# Antibody Fv edits at a helical surface of human Alsin

Target, human Alsin (ALS2), possibly a single domain: GYIASLHELATTERRFYSKLSDIKSQILRPLLSLENLGTTTTVQLLQEVASRFSKLCYLIGQHGASLSSFLHGVKEARSLVILKHSSLFLDSYTEYCTSITNFLVMGGFQLLAKPAIDFLNKNQELLQDLSEVNDENTQLMEILNTLFFLPIRRLHNYAKVLLKLATCFEVASPEYQKLQDSSSCYECLALHLGRK

Starting antibody Fv: VH: EVQLVESGAEVKKPGSSVKVSCKASGGTFRDYAISWVRQAPGQGPEWMGRIIPIFGTAKYAPKFQGRVTITADDFAGTVYMELSSLRSEDTAMYYCARESYWEDYFDYWGKGTTVTVSS VL: QSVLTQPPSVSAAPGQKVTISCSGSSSNIGENYVSWYQQLPGTAPKLLIYDNKRKPSGIPDRFSGSKSGTSATLGITGLQTGDEANYYCGTWDSSLSAGYVFGGGTKLTVL

Co-folded model of the target and the binder:
């Protein structure tokens, strides 16, 4: 029902936030603190990725924290931030995916200087755990790609949860229509960003 | 480029309240945490609290809990700080400041506005 | 009393170097990233250093930051008269319900 779907959104959002927060604190911030990362262009592109990643991590964390008032029945579904401010969330995901795509097209992690590559190799076990890649023989660059494209998978999950929430309302209701329209927006974006 | 602008200077009597606004130009700000920081003459800055306009939930420093109220108009991109039961030691420069998405520092500061509390 | 302790003043001649210390505790500097702010006379504070040692675009190389244990240090080399300002360290403090704290400030005089 409605409460079960909200609980799913809250639980999965908190779990996703924890993963992004670990990537930010254990990989991105230490990596950007290294003295020599690479060429000026490569560093600028990576800094843009980190900036957009940090914005997503921040928004997701605050969204997860805000959901308790909906679980306690204080606020109605139409006040959910992923509905009320959906353009902000959709734009933030688009900006992030654009940044990581631009970085990868220009050579990506392979163009980082040796100290940065050494840092990433040293942390390969952590990267594999965070990416949920099960094959121990997976190459570092594939692990990094999987890890930094996790946000696209989350968009599909938003679309699914919004549809589940919609089923708690009558098909003719304004609430049903708004939830279904928003679900379609998140799904459409996920498909668009998945094609690259 | 982002610029934060506080409302104009105020002179207030002890026991009254003041409400100061902050608005950004040249960028978005309603999905950032916006903090209020004050600085009494000759002293260091002092964090009062923060709000993220789109979420509407404020957090306050313990020293100001109960006297400060921070609110936002999330679509207008305006943040307000109201300080009640004013005393002479509340005389200070009041800044709004934007918290980075790293959450550990303030990357943009307003020019500040003076609140003077005198009898 | 400030949660973060800084010397009240430092001074040096143009071209010289200075360091400004910031002492805290495990619940603030020890666990969290340190930032430094420059406040020129009559102006708002301006971000100078973040993430202990990183600089925003436009901050000269002669400014540096470091952190060790529960202490942080701002270094300024090649002093110029325009560096005359108050300098504040800042960080989150978990013991204050995740409140942000600043040092009391250090006035730099360039003689």
């Amino acid at each position: 029902g409605y409460i079960a779907s909200l609980h799913e959104l809250a639980t999965t959002e908190r779990r996703f936030y924890s993963k992004l927060s670990d990537i930010k604190s254990q990989i991105l911030r230490p990596l950007l603190s290294l003295e020599n990362l690479g060429t000026t262009t490569t560093v600028q592109l990576l800094q843009e990725v980190a900036s957009r990643f940090s914005k997503l991590c921040y928004l997701i964390g605050q969204h997860g924290a805000s959901l308790s008032s909906f679980l306690h029945g204080v606020k109605e579904a139409r006040s959910l931030v992923i509905l009320k401010h959906s353009s902000l969330f959709l734009d933030s995901y688009t900006e992030y995916c654009t940044s990581i795509t631009n970085f990868l097209v220009m050579g990506g992690f392979q163009l980082l200087a040796k100290p940065a590559i050494d840092f990433l190799n040293k942390n390969q076990e952590l990267l594999q755990d965070l990416s949920e890649v099960n094959d121990e023989n997976t190459q570092l660059m594939e692990i990094l790609n999987t890890l930094f494209f996790l946000p696209i998978r989350r968009l599909h999950n938003y679309a699914k949860v919004l549809l589940k929430l919609a089923t708690c309302f009558e098909v003719a209701s304004p609430e049903y229509q708004k939830l279904q329209d928003s679900s379609s927006c998140y799904e459409c974006l996920a498909l668009h960003l998945g094609r690259k | 480029e982002v610029q934060l602008v506080e409302s104009g200077a105020e002179v207030k009597k002890p026991g009254s309240s003041v409400k100061v606004s902050c608005k950004a130009s040249g960028g978005t700000f309603r999905d950032y945490a916006i903090s209020w920081v004050r600085q009494a003459p000759g002293q260091g800055p002092e964090w009062m609290g923060r709000i993220i306009p789109i979420f509407g939930t404020a957090k306050y420093a313990p020293k100001f809990q109960g006297r400060v109220t921070i609110t936002a108009d999330d679509f207008a991109g305006t943040v307000y700080m109201e300080l009640s039961s004013l005393r002479s030691e509340d005389t200070a420069m009041y800044y709004c400041a934007r918290e980075s998405y790293w959450e550990d520092y303030f990357d943009y500061w307003g020019k500040g506005t003076t609140v003077t509390v005198s009898s | 009393q400030s949660v973060l302790t800084q010397p009240p003043s430092v001074s040096a001649a143009p071209g010289q170097k200075v360091t400004i210390s910031c002492s805290g505790s495990s619940s603030n500097i020890g666990e969290n990233y340190v930032s430094w702010y420059q406040q020129l006379p009559g102006t708002a504070p301006k971000l100078l250093i973040y993430d202990n040692k990183r600089k925003p675009s436009g901050i000269p190389d002669r400014f540096s930051g470091s952190k060790s244990g529960t202490s942080a240090t701002l270094g300024i080399t090649g002093l110029q008269t325009g560096d005359e300002a108050n300098y504040y360290c800042g960080t989150w403090d978990s013991s204050l319900s995740a409140g942000y704290v600043f040092g009391g400030g250090t006035k730099l005089t360039v003689l």

The site was mostly helical. In the starting complex, CDR-H1, CDR-H2 and part of the VH framework covered a surface including Alsin Lys55, Tyr58, Gln62, His85 and Leu88. CDR-H3 reached from Tyr58 to Lys24 and Arg29, while VL met Arg29, Leu32 and Ser33.

All structures and outcomes described here were computed, and none was measured. Binder residues carry a VH or VL label and are numbered sequentially along each chain; unlabelled residues belong to Alsin. Each mutant was built on, and compared with, the best design up to that point, called the baseline.

## CDR-H1, CDR-H2 and the VL loops

VH D31E + R50G made the Fv a better predicted binder. In CDR-H1, the longer VH Glu31 kept the aspartate's salt bridge to Lys55 and its contact with Leu88. In CDR-H2, VH Arg50 had only grazed Gln62, and glycine made no lasting contact. Extra reach or the removal of a bulky cation may have helped, but the edits were not tested separately. Both entered the baseline.

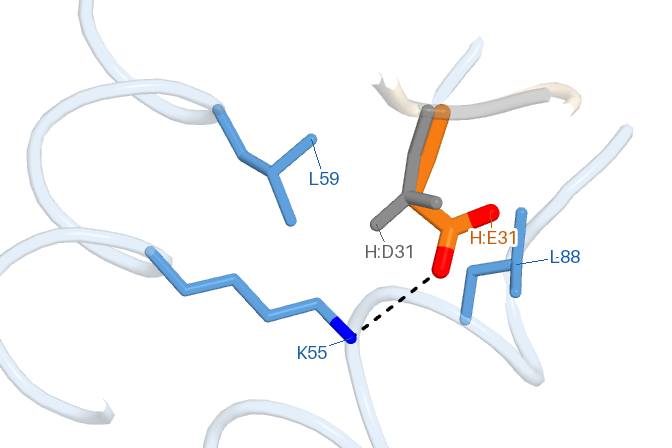
VH D31E, with the old side chain in gray, the new one in orange, and Alsin Lys55, Leu59 and Leu88 in blue. Throughout, dashed lines are the polar contacts of just the one model drawn; some don't hold up in repeat predictions, and the text doesn't count them.

VH T57S left the modelled hold on Alsin about as it was. Neither threonine nor serine at this CDR-H2 position engaged the target steadily, consistent with a dispensable methyl group. The baseline was unchanged.

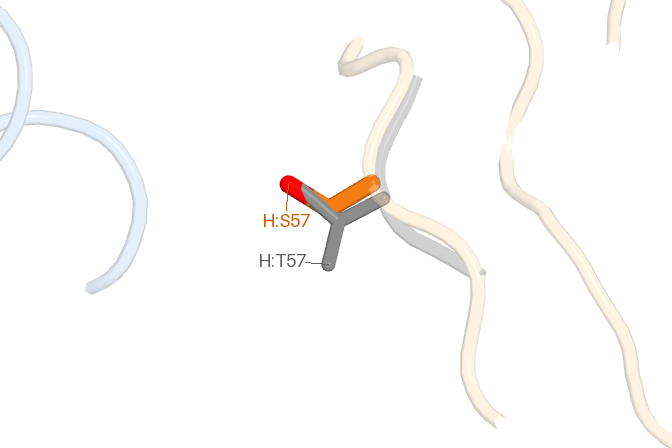
VH T57S, with no Alsin residue close enough to be drawn.

With VH I54S + VL R54I included, the Fv was predicted to fall far short of the baseline. VH Ile54 had rested against Val81, His85 and Leu88, while VL Arg54 had touched Leu32 and hydrogen-bonded to its backbone. The mutant could not be placed reliably, so its contacts were unknown. Serine offers little nonpolar surface and an isoleucine side chain cannot form hydrogen bonds, so either edit could have been responsible. Neither was kept.

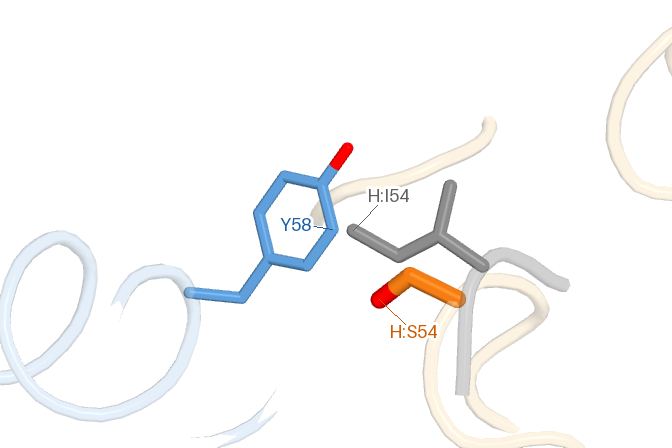
VH I54S near Alsin Tyr58, with the old binder superimposed on the new pose.

There was reason to expect stronger binding from VH T57S + VL N32K. Neither position contacted Alsin steadily before or after. Because the serine alone had been neutral, the CDR-L1 lysine probably mattered, by itself or in combination, although the contacts did not show how. Both edits joined the baseline.

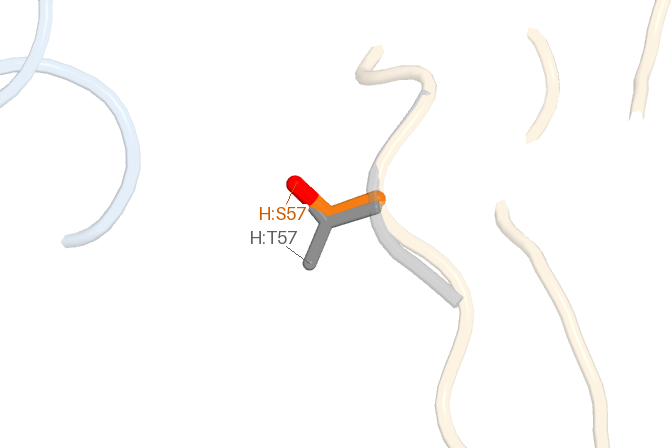
VH T57S in the double mutant, with no Alsin residue within drawing range.

## CDR-H3 and surrounding loops

VH R30F + Y101N + E103L made predicted binding far worse. VH Arg30 had hydrogen-bonded to His85 and touched Leu88. VH Tyr101 had lain against Ser54, Lys55 and Tyr58, with backbone hydrogen bonds to Lys24 and Ser54, and VH Glu103 had paired with Lys24 and touched Tyr58. No dependable pose emerged for the mutant. Losing an aromatic ring and two charged groups plausibly disrupted the fit, but no single edit could be blamed, and all were dropped.

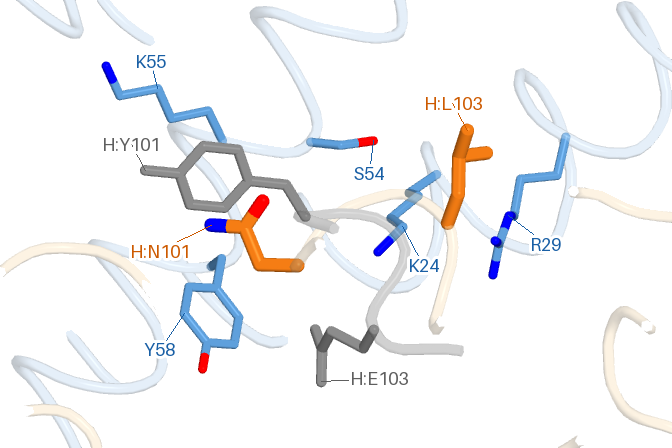
VH Y101N + E103L with Alsin Lys24, Arg29, Ser54, Lys55 and Tyr58.

VL E31N + S35N left the computed hold looser than that of the baseline. Neither CDR-L1 position had a steady partner in either form, suggesting an indirect effect. The salt bridges from VH Glu103 to Lys24 and from VH Asp104 to Arg29 disappeared. VH Trp102 switched its backbone hydrogen bond from Arg29 to Lys24 and reached Leu28, while VH Phe55 gained contact with Leu59. The pair was not retained.

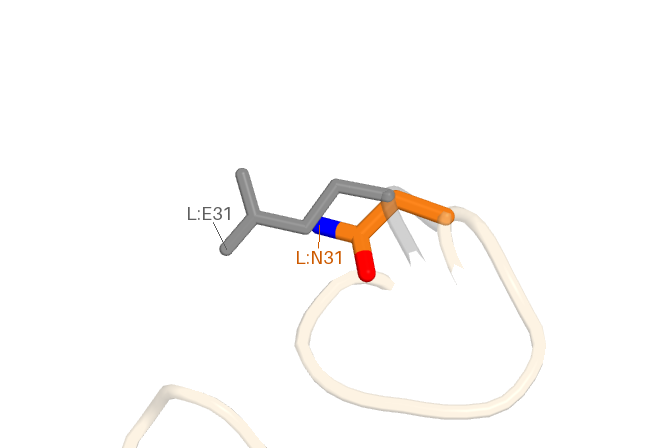
VL E31N, with no Alsin residue near enough to appear.

Carrying VH E103G, the Fv was expected to track the baseline closely. Glycine gave up the Lys24 salt bridge and the Tyr58 contact, merely brushing Lys24 and Arg29, and VH Asp104 lost its bridge to Arg29. VH Trp102 again moved its backbone hydrogen bond to Lys24, and leaned on Leu28 in place of Lys24. This rearrangement may have offset the lost ion pairs. The baseline stood.

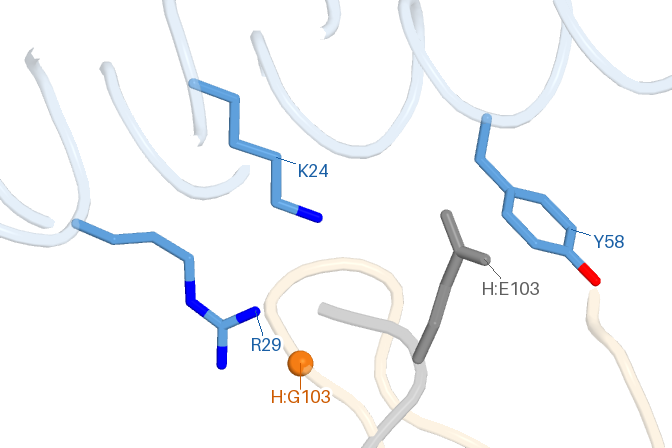
VH E103G with Alsin Lys24, Arg29 and Tyr58.

For VH E31D + VH E103M + VL K55R, the expectation was much weaker binding. VH Asp31 preserved the contacts with Lys55 and Leu88, and VL position 55 remained without a steady partner. VH Met103 still touched Tyr58 but could not form the Lys24 salt bridge, and VH Trp102 lost its backbone bond to Arg29. Glycine had shed both interactions at little cost, so these losses alone did not explain the drop. The edits were discarded.

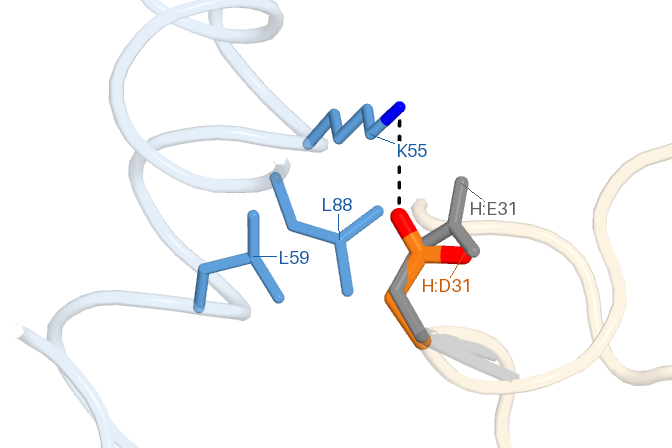
VH E31D with Alsin Lys55, Leu59 and Leu88.

VL S35N alone made the Fv a far worse predicted binder. Neither side chain contacted Alsin steadily, yet VH Arg30 lost its hydrogen bond to His85 and VH Ile54 parted from Leu88. VH Trp102 transferred its backbone bond from Arg29 to Lys24 and met Leu28, while VH Glu103 met Arg29. The larger asparagine may have shifted how this version of the Fv sat on Alsin. It was not adopted.

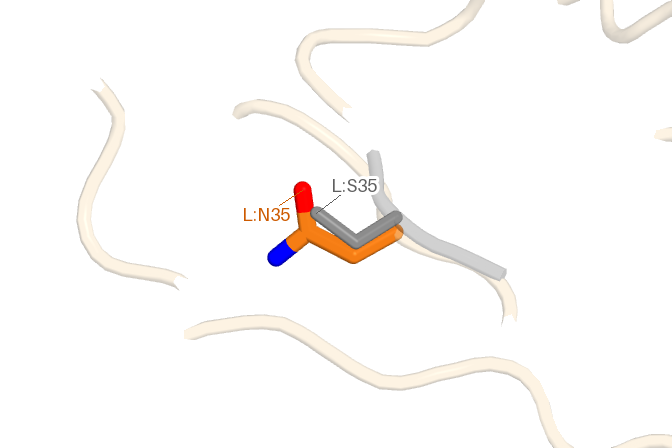
VL S35N, with no Alsin residue close enough to be shown.

VH E103G + VL S35N left the modelled hold slightly tighter. VH Gly103 only skimmed Arg29, abandoning the glutamate's contacts with Lys24 and Tyr58, and VL position 35 still had no steady partner. The VH Trp102 backbone bond moved from Arg29 to Lys24, and the VH Asp104 salt bridge was lost. Singly, these edits had been neutral and strongly unfavorable, respectively, so their effects did not add; perhaps glycine gave CDR-H3 the freedom to accommodate the asparagine. This mutant became the baseline.

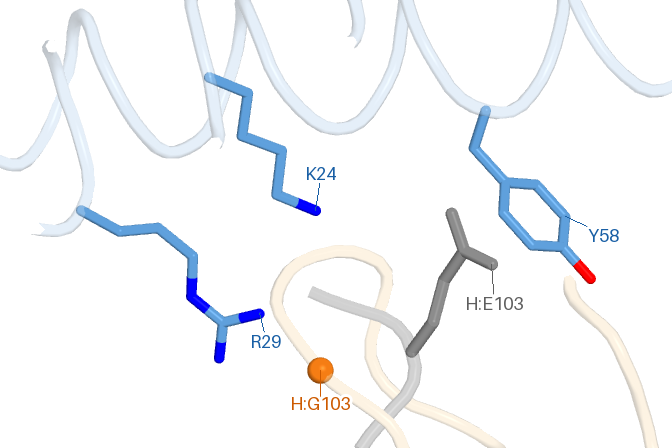
VH E103G in the double mutant, with Alsin Lys24, Arg29 and Tyr58.

With VH G103E + VL N35S + VL K55R, the Fv was predicted to underperform the baseline slightly. The restored VH Glu103 touched Tyr58, and neither VL position engaged Alsin steadily. VH Asp104 regained its Arg29 bridge, VH Tyr101 gained a backbone bond to Ser54, and the VH Trp102 backbone bond returned from Lys24 to Arg29. The added polar contacts thus brought no net advantage, and the baseline was kept.

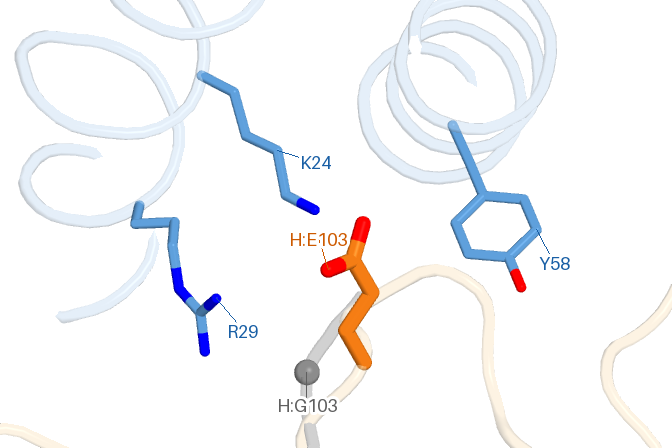
VH G103E with Alsin Lys24, Arg29 and Tyr58.

## The VH loops and the interface periphery

VH R98K + VL E31N + VL N35S was expected to make binding neither stronger nor weaker. None of these positions held a steady contact before or after. Elsewhere, VH Ala33 met Tyr58, VL Lys53 hydrogen-bonded to the Ser33 backbone and VL Arg54 touched Leu32, without evident benefit. The edits were not carried forward.

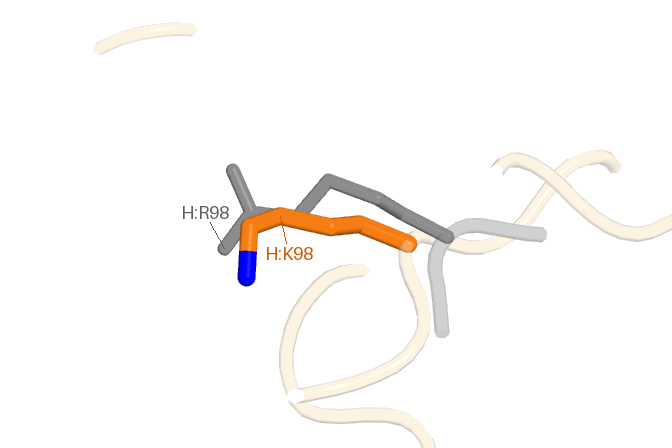
VH R98K, with no Alsin residue within drawing range.

VH Y32W + VH R98K + VL N35S made predicted binding slightly better. Old and new residues alike lacked steady contacts, but VH Arg30 settled against His85 and VH Ala33 against Tyr58. The larger ring of VH Trp32 may have adjusted CDR-H1, although no mutant isolated it. All three edits entered the baseline.

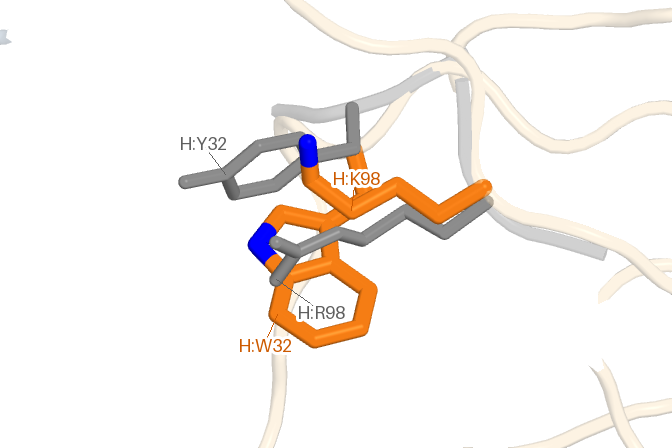
VH Y32W + R98K, with no Alsin residue near enough to appear.

VH F55A + G103D left the computed hold far looser. VH Phe55 had covered Gln62, His63 and Val81, whereas VH Gly103 had only brushed Lys24 and Arg29. The mutant's placement was too uncertain to assign contacts. Alanine may have left the phenylalanine's patch uncovered, or aspartate may have constrained CDR-H3. Neither edit was kept.

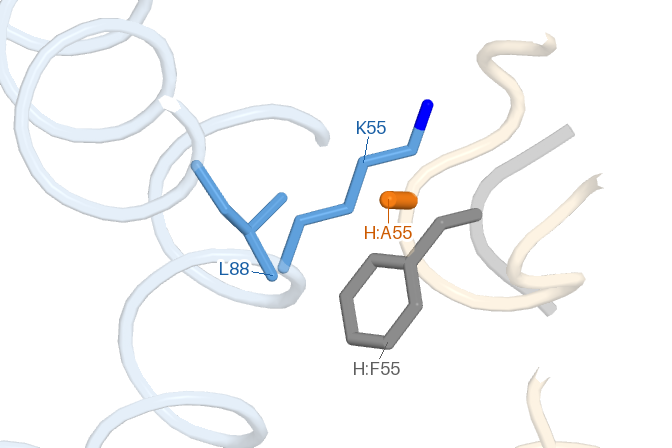
VH F55A with Alsin Lys55 and Leu88, the old binder superimposed on the new pose.

## The complete interface

The best design carried VH D31E + Y32W + R50G + T57S + R98K + E103G and VL N32K, with VL Ser35 restored. It was predicted to bind far better than the starting Fv, and its interface was modelled with confidence.

Final Fv: VH: EVQLVESGAEVKKPGSSVKVSCKASGGTFREWAISWVRQAPGQGPEWMGGIIPIFGSAKYAPKFQGRVTITADDFAGTVYMELSSLRSEDTAMYYCAKESYWGDYFDYWGKGTTVTVSS VL: QSVLTQPPSVSAAPGQKVTISCSGSSSNIGEKYVSWYQQLPGTAPKLLIYDNKRKPSGIPDRFSGSKSGTSATLGITGLQTGDEANYYCGTWDSSLSAGYVFGGGTKLTVL

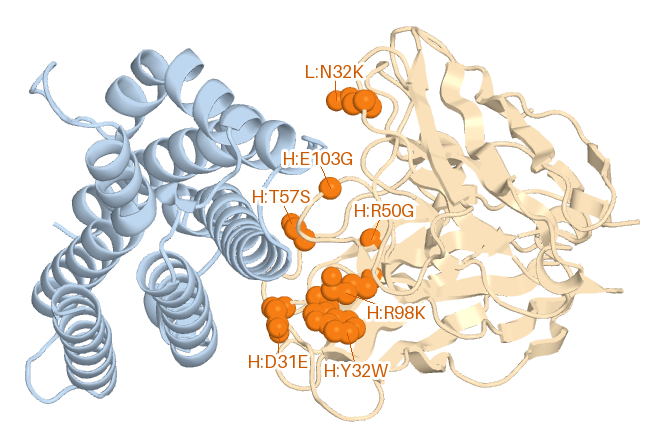
The final complex, with Alsin in pale blue, the Fv in pale orange and side chains that differ from the start as orange spheres.

The predictions favored a nonpolar and aromatic core: VH Ile52 against Tyr58 and Gln62, VH Ile54 and VH Phe55 around Val81, VH Tyr101 over Ser54, Lys55 and Tyr58, and VH Trp102 among Lys24, Leu28, Arg29, Leu32 and Ala50. Around it, acidic side chains met basic ones, pairing VH Glu31 with Lys55, VH Asp74 with Lys84 and VL Asp51 with Arg29, while VH Arg30 and VH Phe75 engaged His85. Several of these positions were never edited, so their roles rested on modelled contacts alone.

The predictions disfavored mutants that shrank VH Ile54, VH Phe55 or VH Tyr101, though each carried other edits too. VH position 103 accepted glycine or glutamate, whereas leucine, methionine and aspartate appeared only in much poorer combinations. VL Asn35 was best avoided unless VH Gly103 accompanied it. Overall, the models favored preserving the large core side chains and tuning their neighbors in combination over maximizing CDR-H3 salt bridges.